The target was a BrnT-like toxin from Bippervirus, possibly only one domain of it, and the binder was a nanobody. The site posed a mixed chemical problem. Strand residues Val40, Val41, Phe43, Val57 and Leu67 offered greasy surface, but acidic Asp30, Asp59, Asp61 and Glu66 lay among or beside them, along with basic Arg58 and Arg62. A binder had to cover the greasy part without leaving the charged and polar groups poorly matched. Everything below, structures and outcomes alike, is a plausible but untested prediction from a structural model.

Target sequence: MGQTVKIASRARRHGGGRARIIAAMRHCQDPQVSEDRPGVVEFRGLDDHGKGLVILVRDGDRRPNELVVFHVHPVAFYR

Starting nanobody, the first working design: QVKLEESGGGLVQAGRSLRLSCAASEHLSSSNTLGWFRQAPGKERESVAVILSSGGITSYADSVKGRFTISRDNAKKTLYLQMNSLKPEDTAVYYCAAIQYGDDRYESWGQGTQVTVSS

Predicted structure:
Amino acid sequence: MGQTVKIASRARRHGGGRARIIAAMRHCQDPQVSEDRPGVVEFRGLDDHGKGLVILVRDGDRRPNELVVFHVHPVAFYR
Amino acid sequence: QVKLEESGGGLVQAGRSLRLSCAASEHLSSSNTLGWFRQAPGKERESVAVILSSGGITSYADSVKGRFTISRDNAKKTLYLQMNSLKPEDTAVYYCAAIQYGDDRYESWGQGTQVTVSS
């Protein structure tokens, strides 16, 4: 993982707090390239409460070694 | 605006290897996201491999994992794709790209290099 992870405000509205997102990124074993978005990497992992998140990450625009999480959503489940 | 030029493509037998290079016309900044993409005849372009500048994260399409390796040499202004254990399904035009985020997002793409894998 890079030295710094920035979480965009819009991503926080849907995916909760920083701790959930960082935990899910750490639990992801195999980040995937985005099929449709050049330069985007997708993380899928469990947060610190065992809930699945999909997290979209790109390089930052202001600092070297900054990753930006710009989209987060739970793995959609219905019952 | 960086200009990119791919090289190293060609005709090879399945099971063999190729190394693609992508030369940049000017210095690649540490904030550039670099990647390899491919397009087979009649198909949509797909991501093959991405290397983020931050944290050195590399990520691959499932179809190439374990066979392809992306790397960069900033001193030589060059992006590489090592392609081992090539399969006919890998036949495509391969493109390198540099993506820069800032006030405006910019994509720079090479012209492509043909890779043909015969059985």
């Amino acid at each position: 993982m890079g030295q710094t992870v920035k979480i965009a405000s819009r991503a926080r509205r849907h995916g909760g707090g920083r701790a959930r997102i960082i935990a899910a990124m750490r639990h992801c074993q195999d980040p995937q390239v985005s099929e449709d978005r050049p330069g985007v990497v997708e993380f899928r992992g469990l947060d610190d409460h065992g809930k699945g998140l999909v997290i979209l990450v790109r390089d930052g625009d202001r600092r070297p070694n900054e990753l930006v999480v710009f989209h987060v959503h739970p793995v959609a489940f219905y019952r | 605006q960086v200009k990119l030029e791919e090289s190293g493509g060609g005709l090879v037998q399945a099971g063999r290897s190729l190394r693609l290079s992508c030369a940049a016309s000017e210095h690649l900044s540490s904030s550039n996201t670099l990647g390899w993409f491919r397009q087979a005849p009649g198909k949509e372009r797909e991501s093959v491999a991405v290397i983020l500048s931050s944290g050195g994260i590399t990520s691959y399409a499932d179809s190439v994992k374990g066979r392809f390796t992306i790397s960069r040499d900033n001193a030589k202004k060059t992006l590489y794709l090592q392609m081992n254990s090539l399969k006919p399904e890998d036949t495509a035009v391969y493109y390198c790209a540099a993506i820069q985020y800032g006030d405006d997002r910019y994509e720079s793409w090479g012209q492509g290099t043909q890779v043909t894998v015969s059985s």

Numbering runs sequentially along each chain, not by an antibody scheme. In the starting model, CDR2 lay across Val33, Val41, Asp59 and Leu67 of the target, CDR3 reached Pro38 and Arg58, and framework Lys65 formed a salt bridge with the target's Asp30.

The first variant carried Leu52 to Phe, in CDR2. Leu52 had packed against the target's Val41 and Asp59. The variant came out level with the working design in the prediction, so the working design stayed as it was. The model did not place Phe52 reliably, so its contacts are unknown. Phe is larger but still nonpolar, which may be why the swap was tolerated.

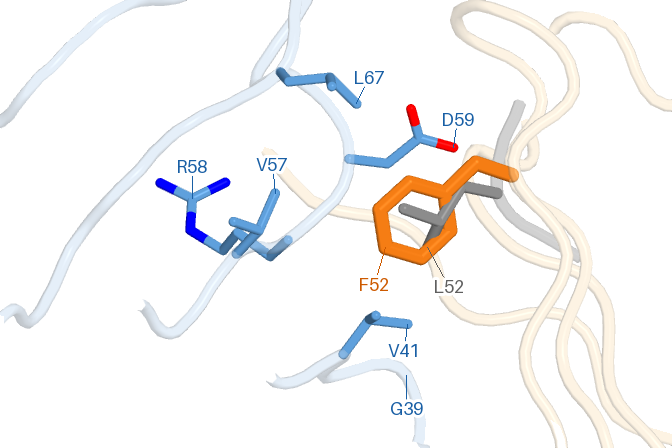
Close-up of Leu52 to Phe, with the old side chain in gray, the new one in orange and target residues including Val41, Asp59 and Leu67 in blue. Each close-up shows one of several predicted models, with close polar atoms joined by dashes; the text follows the consensus of the predictions, so the two can differ.

Next came a double variant, Thr33 to Lys in CDR1 and Tyr101 to Ser in CDR3. Thr33 had packed on the target's Gly39 and hydrogen-bonded to Asp59; Tyr101 had packed on Arg58. The pair underperformed in silico, and the working design was kept. Neither new side chain had a trustworthy position. Ser is too small to replace the aromatic surface of Tyr, which may have contributed, but the two effects cannot be separated here.

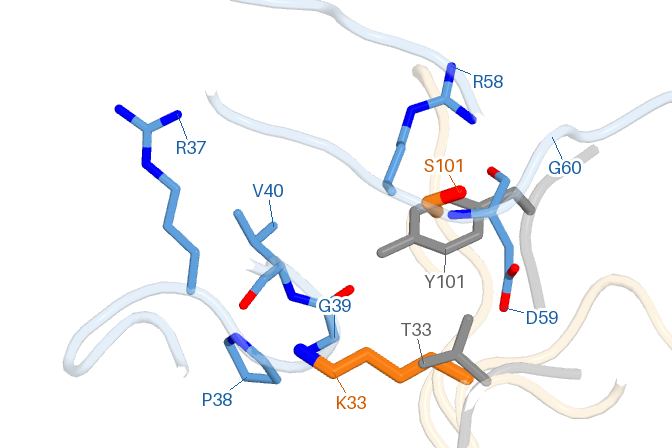
Close-up of Thr33 to Lys and Tyr101 to Ser, the variant laid onto the earlier design's pose, with target residues including Gly39, Arg58 and Asp59.

The following variant returned to position 52 with Leu52 to Ala, again replacing the side chain that had rested on Val41 and Asp59. It came out behind in the prediction and was not carried forward. No clear placement emerged for Ala52. The likely reason is lost bulk: Ala is nonpolar like Leu, but covers much less surface.

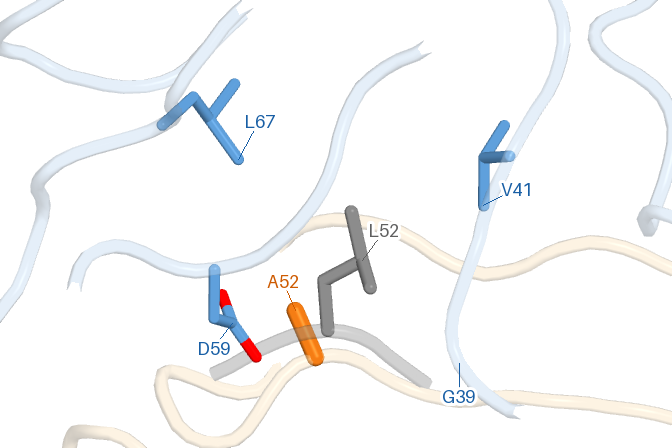
Close-up of Leu52 to Ala, the variant laid onto the earlier design's pose, with target residues Gly39, Val41, Asp59 and Leu67.

Ser54 to Gly was then tried in CDR2. Ser54 had hydrogen-bonded to the target's Asp59 through its own backbone, while its side chain packed on Asn65 and Leu67. The variant matched the working design in silico, which therefore remained unchanged. Gly54 kept the backbone hydrogen bond but lost the packing, while the binder's Leu52 gained contact with Leu67. That gain may have offset the loss.

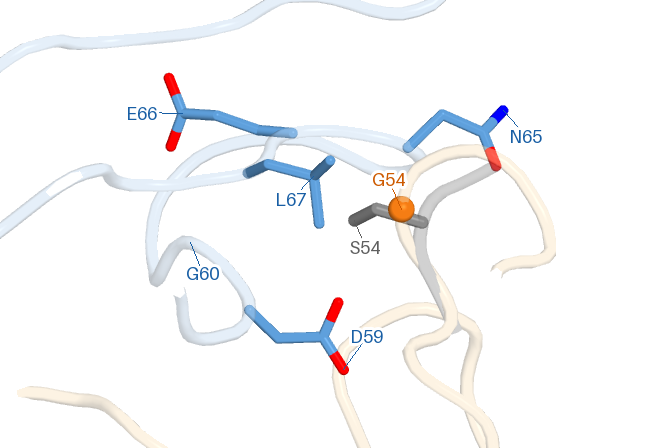
Close-up of Ser54 to Gly, with target residues including Asp59, Asn65 and Leu67.

A second CDR3 pair combined Tyr101 to Ser with Arg105 to Asn. Tyr101 had packed on Arg58, and the side chain of Arg105 had hydrogen-bonded to the backbone of the target's Pro38. This variant underperformed in silico, leaving the working design in place. Neither replacement was placed with confidence. Both are smaller than the residues they replaced, so lost reach is a reasonable inference, though not one that can be assigned to either mutation.

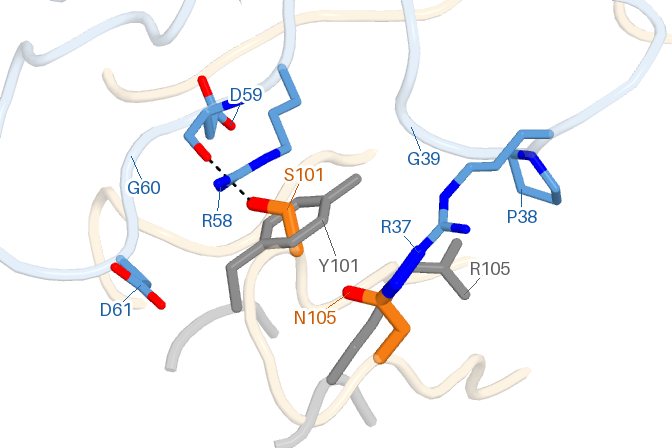
Close-up of Tyr101 to Ser and Arg105 to Asn, with target residues including Pro38, Arg58 and Asp59.

Val50 to Ile and Gly55 to Lys came together in CDR2. Val50 had packed on the target's Val33, and Gly55 had made only marginal contact with Asn65. The variant came out behind in the prediction, and the working design stood. Both new side chains were poorly resolved. Val to Ile is a mild change, whereas Gly to Lys adds length and positive charge, but the pair does not show which one did the harm.

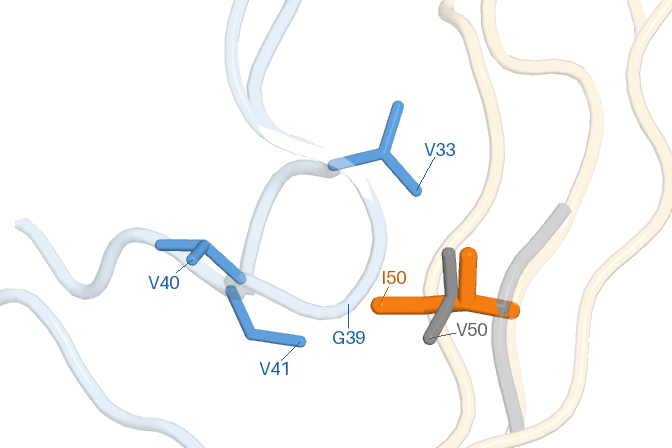
Close-up of Val50 to Ile, with target residues Val33, Gly39, Val40 and Val41.

Thr33 to Tyr tested an aromatic residue in CDR1, where Thr33 had touched Gly39 and hydrogen-bonded to Asp59. It underperformed in silico and was set aside. The model gave no firm position for Tyr33. Tyr also carries a hydroxyl group, so polarity alone does not account for the result; its much greater size may have suited this spot poorly.

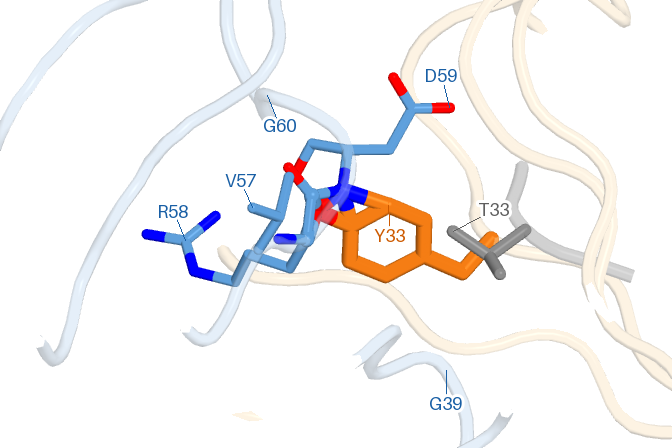
Close-up of Thr33 to Tyr, with target residues including Gly39, Arg58 and Asp59.

Ser54 to Ala revisited the residue whose backbone bonded to Asp59 and whose side chain lay on Asn65 and Leu67. This variant came out far ahead in the prediction and became the working design. Ala54 kept the backbone hydrogen bond and packed on Asn65, Glu66 and Leu67. Elsewhere, side-chain hydrogen bonds from Ser53 to Asp59 and from Ser59 to the backbone of Pro31 disappeared, Ser59 packed on Pro31, and the binder's Asp62 no longer sat close to the like-charged Asp30. A small nonpolar side chain probably suits the surface beside Leu67 better than a hydroxyl group does, and unlike Gly it still fills some space.

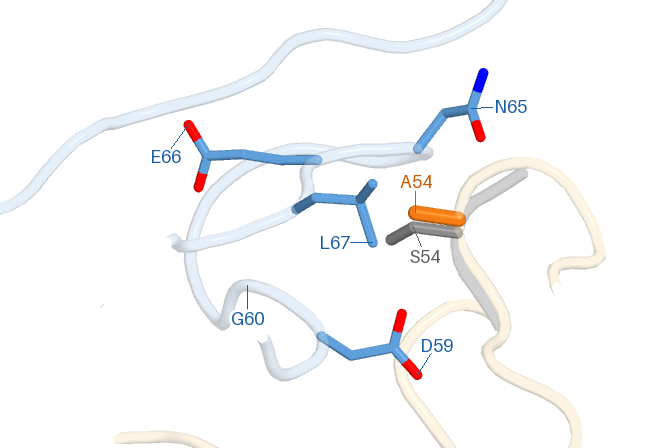
Close-up of Ser54 to Ala, with target residues including Asp59, Asn65, Glu66 and Leu67.

On this new background, Thr33 was changed to Arg. Thr33 still packed on Gly39 and hydrogen-bonded to Asp59. The variant fell far behind in the prediction, so Thr33 was retained. Arg33 had no dependable placement. Its positive charge might have been expected to suit Asp59, so its size and length are the likelier problem.

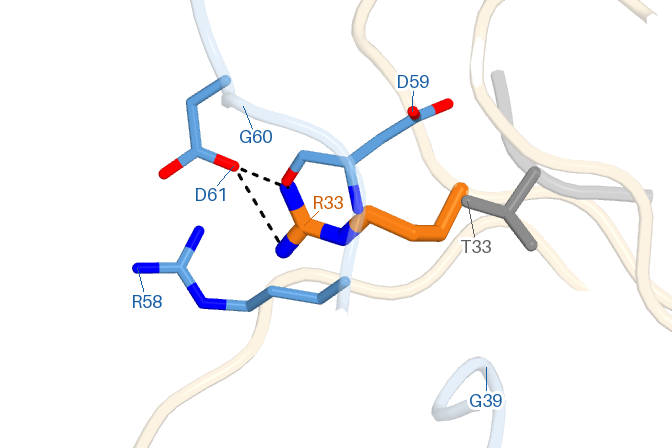
Close-up of Thr33 to Arg, with target residues including Gly39, Arg58, Asp59 and Asp61.

Ser59 to Gln, at the end of CDR2, replaced a small side chain that was packing on the target's Pro31, Gln32, Val33 and Val41. It underperformed by a wide margin in silico, and the working design was unchanged. The model could not settle Gln59 into a clear position. Gln is polar like Ser but longer, which suggests that this crowded spot has little room for extra length.

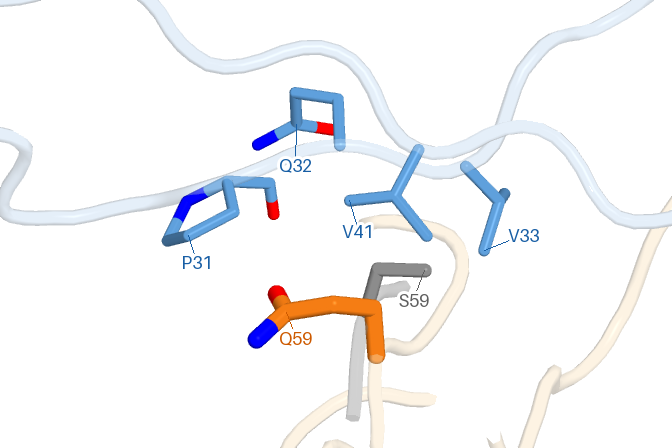
Close-up of Ser59 to Gln, with target residues Pro31, Gln32, Val33 and Val41.

Another double variant joined Leu52 to Ile with Ser59 to Asn. Leu52 had packed on Val41 and Asp59, and Ser59 on Pro31, Gln32, Val33 and Val41. The pair came out far behind in the prediction and was not adopted. Neither new residue was confidently posed. Asn is bulkier than Ser, and Ile has a different shape from Leu, but the cost cannot be divided between them.

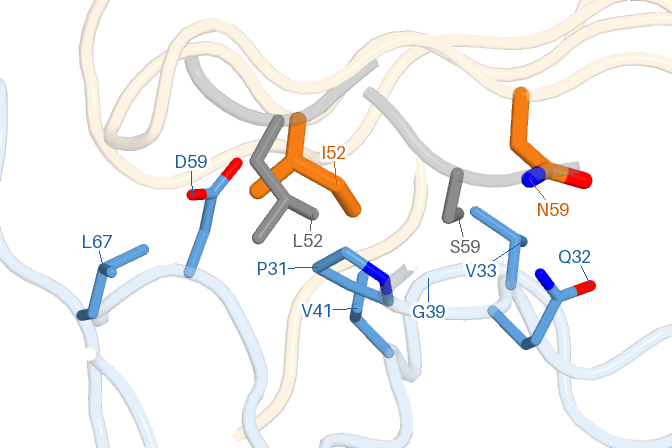
Close-up of Leu52 to Ile and Ser59 to Asn, with target residues including Pro31, Val33, Val41 and Asp59.

Gly55 to Leu placed a large greasy side chain where Gly55 had been hydrogen-bonding through its backbone to the target's Gln3 and Asn65. The variant underperformed heavily in silico, and Gly55 stayed. Leu55 had no reliable pose. A bulky nonpolar group is a poor match for these polar neighbors and may have disturbed the backbone contacts.

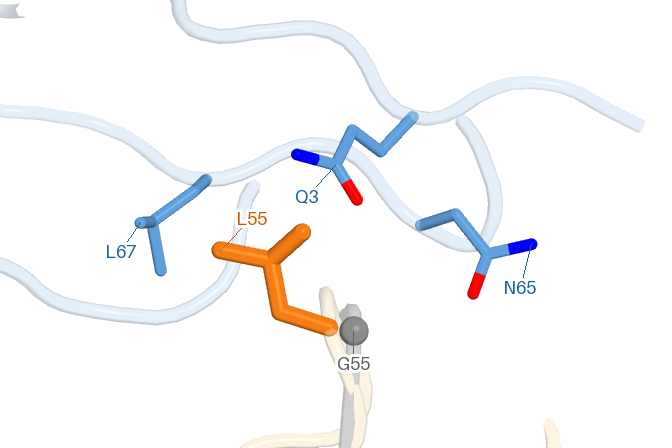
Close-up of Gly55 to Leu, with target residues Gln3, Asn65 and Leu67.

Tyr101 to Trp kept an aromatic residue in CDR3. Tyr101 had packed on Arg58, Asp59 and Asp61. The variant came out ahead in the prediction and became the working design. Trp101 packed on Gly39, Arg58 and Asp59, giving up Asp61. Its larger aromatic surface probably covered this part of the target better.

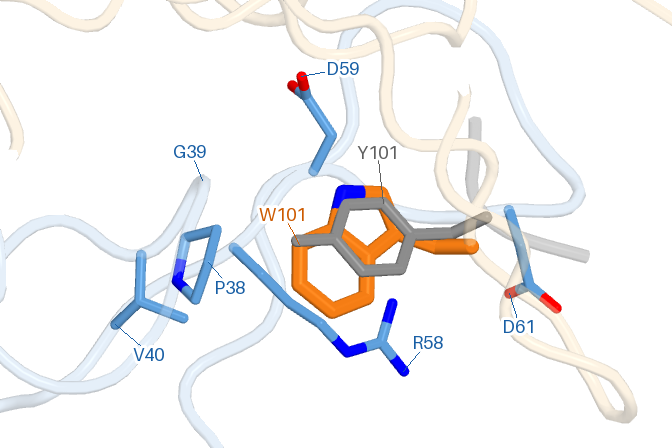
Close-up of Tyr101 to Trp, with target residues including Gly39, Arg58, Asp59 and Asp61.

Leu28 to Ser in CDR1 was paired with Ser53 to Ala in CDR2. Leu28 had no steady contact with the target, while Ser53 hydrogen-bonded to Asp59 through its backbone. The pair outperformed the working design in silico and replaced it. Ser28 still made no steady contact, and Ala53 kept the same backbone hydrogen bond. The contacts listed therefore do not explain the gain, nor can it be credited to one mutation.

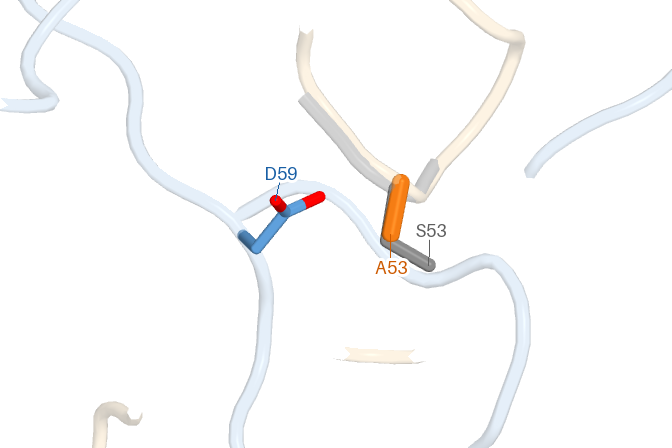
Close-up of Ser53 to Ala, with the target's Asp59.

Leu52 to Asp put a negative charge where Leu52 had packed on Val41 and Asp59. The variant came out far behind in the prediction, and Leu52 was kept. Asp52 was not placed with confidence. A charged side chain is a poor partner for Val41, and likely repelled by Asp59.

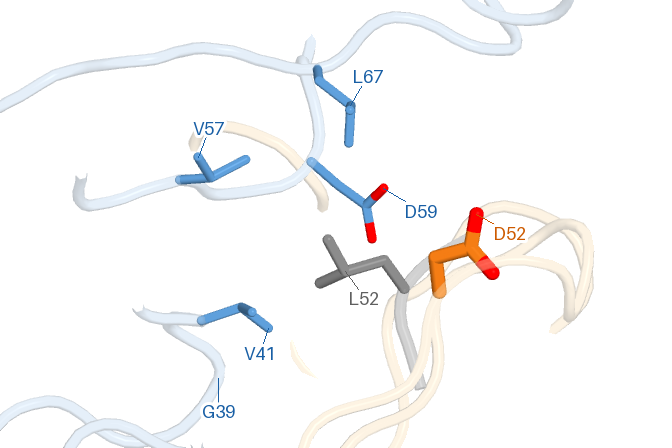
Close-up of Leu52 to Asp, the variant laid onto the earlier design's pose, with target residues including Val41, Asp59 and Leu67.

Asn32 to Tyr in CDR1 was combined with Glu107 to Thr in CDR3. Asn32 had only grazed Asp59, and Glu107 had no steady target contact. The pair underperformed by a wide margin in silico, so the working design held. Both new residues were uncertainly placed. With so little contact to lose, the interface offers no clear explanation.

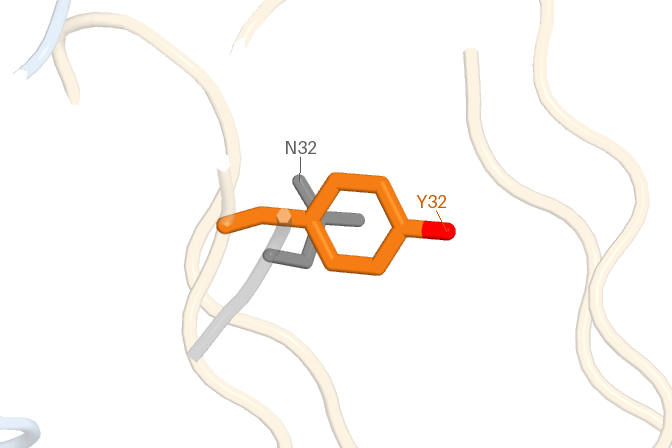
Close-up of Asn32 to Tyr, with no target residue close enough to be drawn.

The best design overall was therefore the one carrying Ser54 to Ala, Tyr101 to Trp, Leu28 to Ser and Ser53 to Ala. It came out far ahead of the starting nanobody in the prediction, with a confidently modelled interface.

Final nanobody: QVKLEESGGGLVQAGRSLRLSCAASEHSSSSNTLGWFRQAPGKERESVAVILAAGGITSYADSVKGRFTISRDNAKKTLYLQMNSLKPEDTAVYYCAAIQWGDDRYESWGQGTQVTVSS

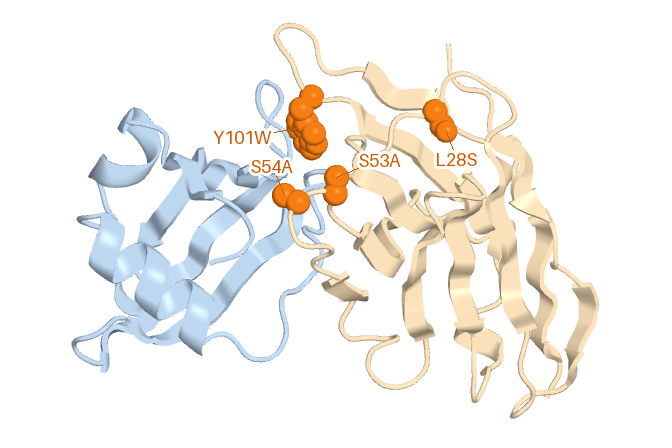
The whole final complex, with the target in pale blue, the binder in pale orange and the side chains that differ from the start as orange spheres.

For this target, the predictions favor a CDR2 that is compact and mostly nonpolar. Position 54 wants Ala, which packs by Asn65, Glu66 and Leu67 while its backbone bonds to Asp59; Gly merely held level with Ser. Position 52 wants a sizeable nonpolar side chain against Val41: Leu served, Phe was tolerated, and Ala and Asp were not. Ile remains unresolved because it was tested only alongside a change at 59. That position favors small Ser near Pro31, Val33 and Val41, with Gln clearly disfavored. Gly55 is best left alone, since Leu was costly there and Lys failed in a pair.

In CDR1, Thr33 suits the spot between Gly39 and Asp59; Tyr and Arg both did worse, so bulk is best avoided even when its charge looks complementary. In CDR3, position 101 wants a broad aromatic, with Trp favored over Tyr beside Arg58. Ser lost there twice, but always with a partner mutation.

Other contacts look worth preserving, though they were tested only in pairs or not at all: Val50 on Val33, Ile57 on Phe43 and Leu67, Phe37 and Ile99 on Pro38, Arg105 to the backbone of Pro38, and Lys65 with Asp30. Added negative charge near Asp59 is best avoided.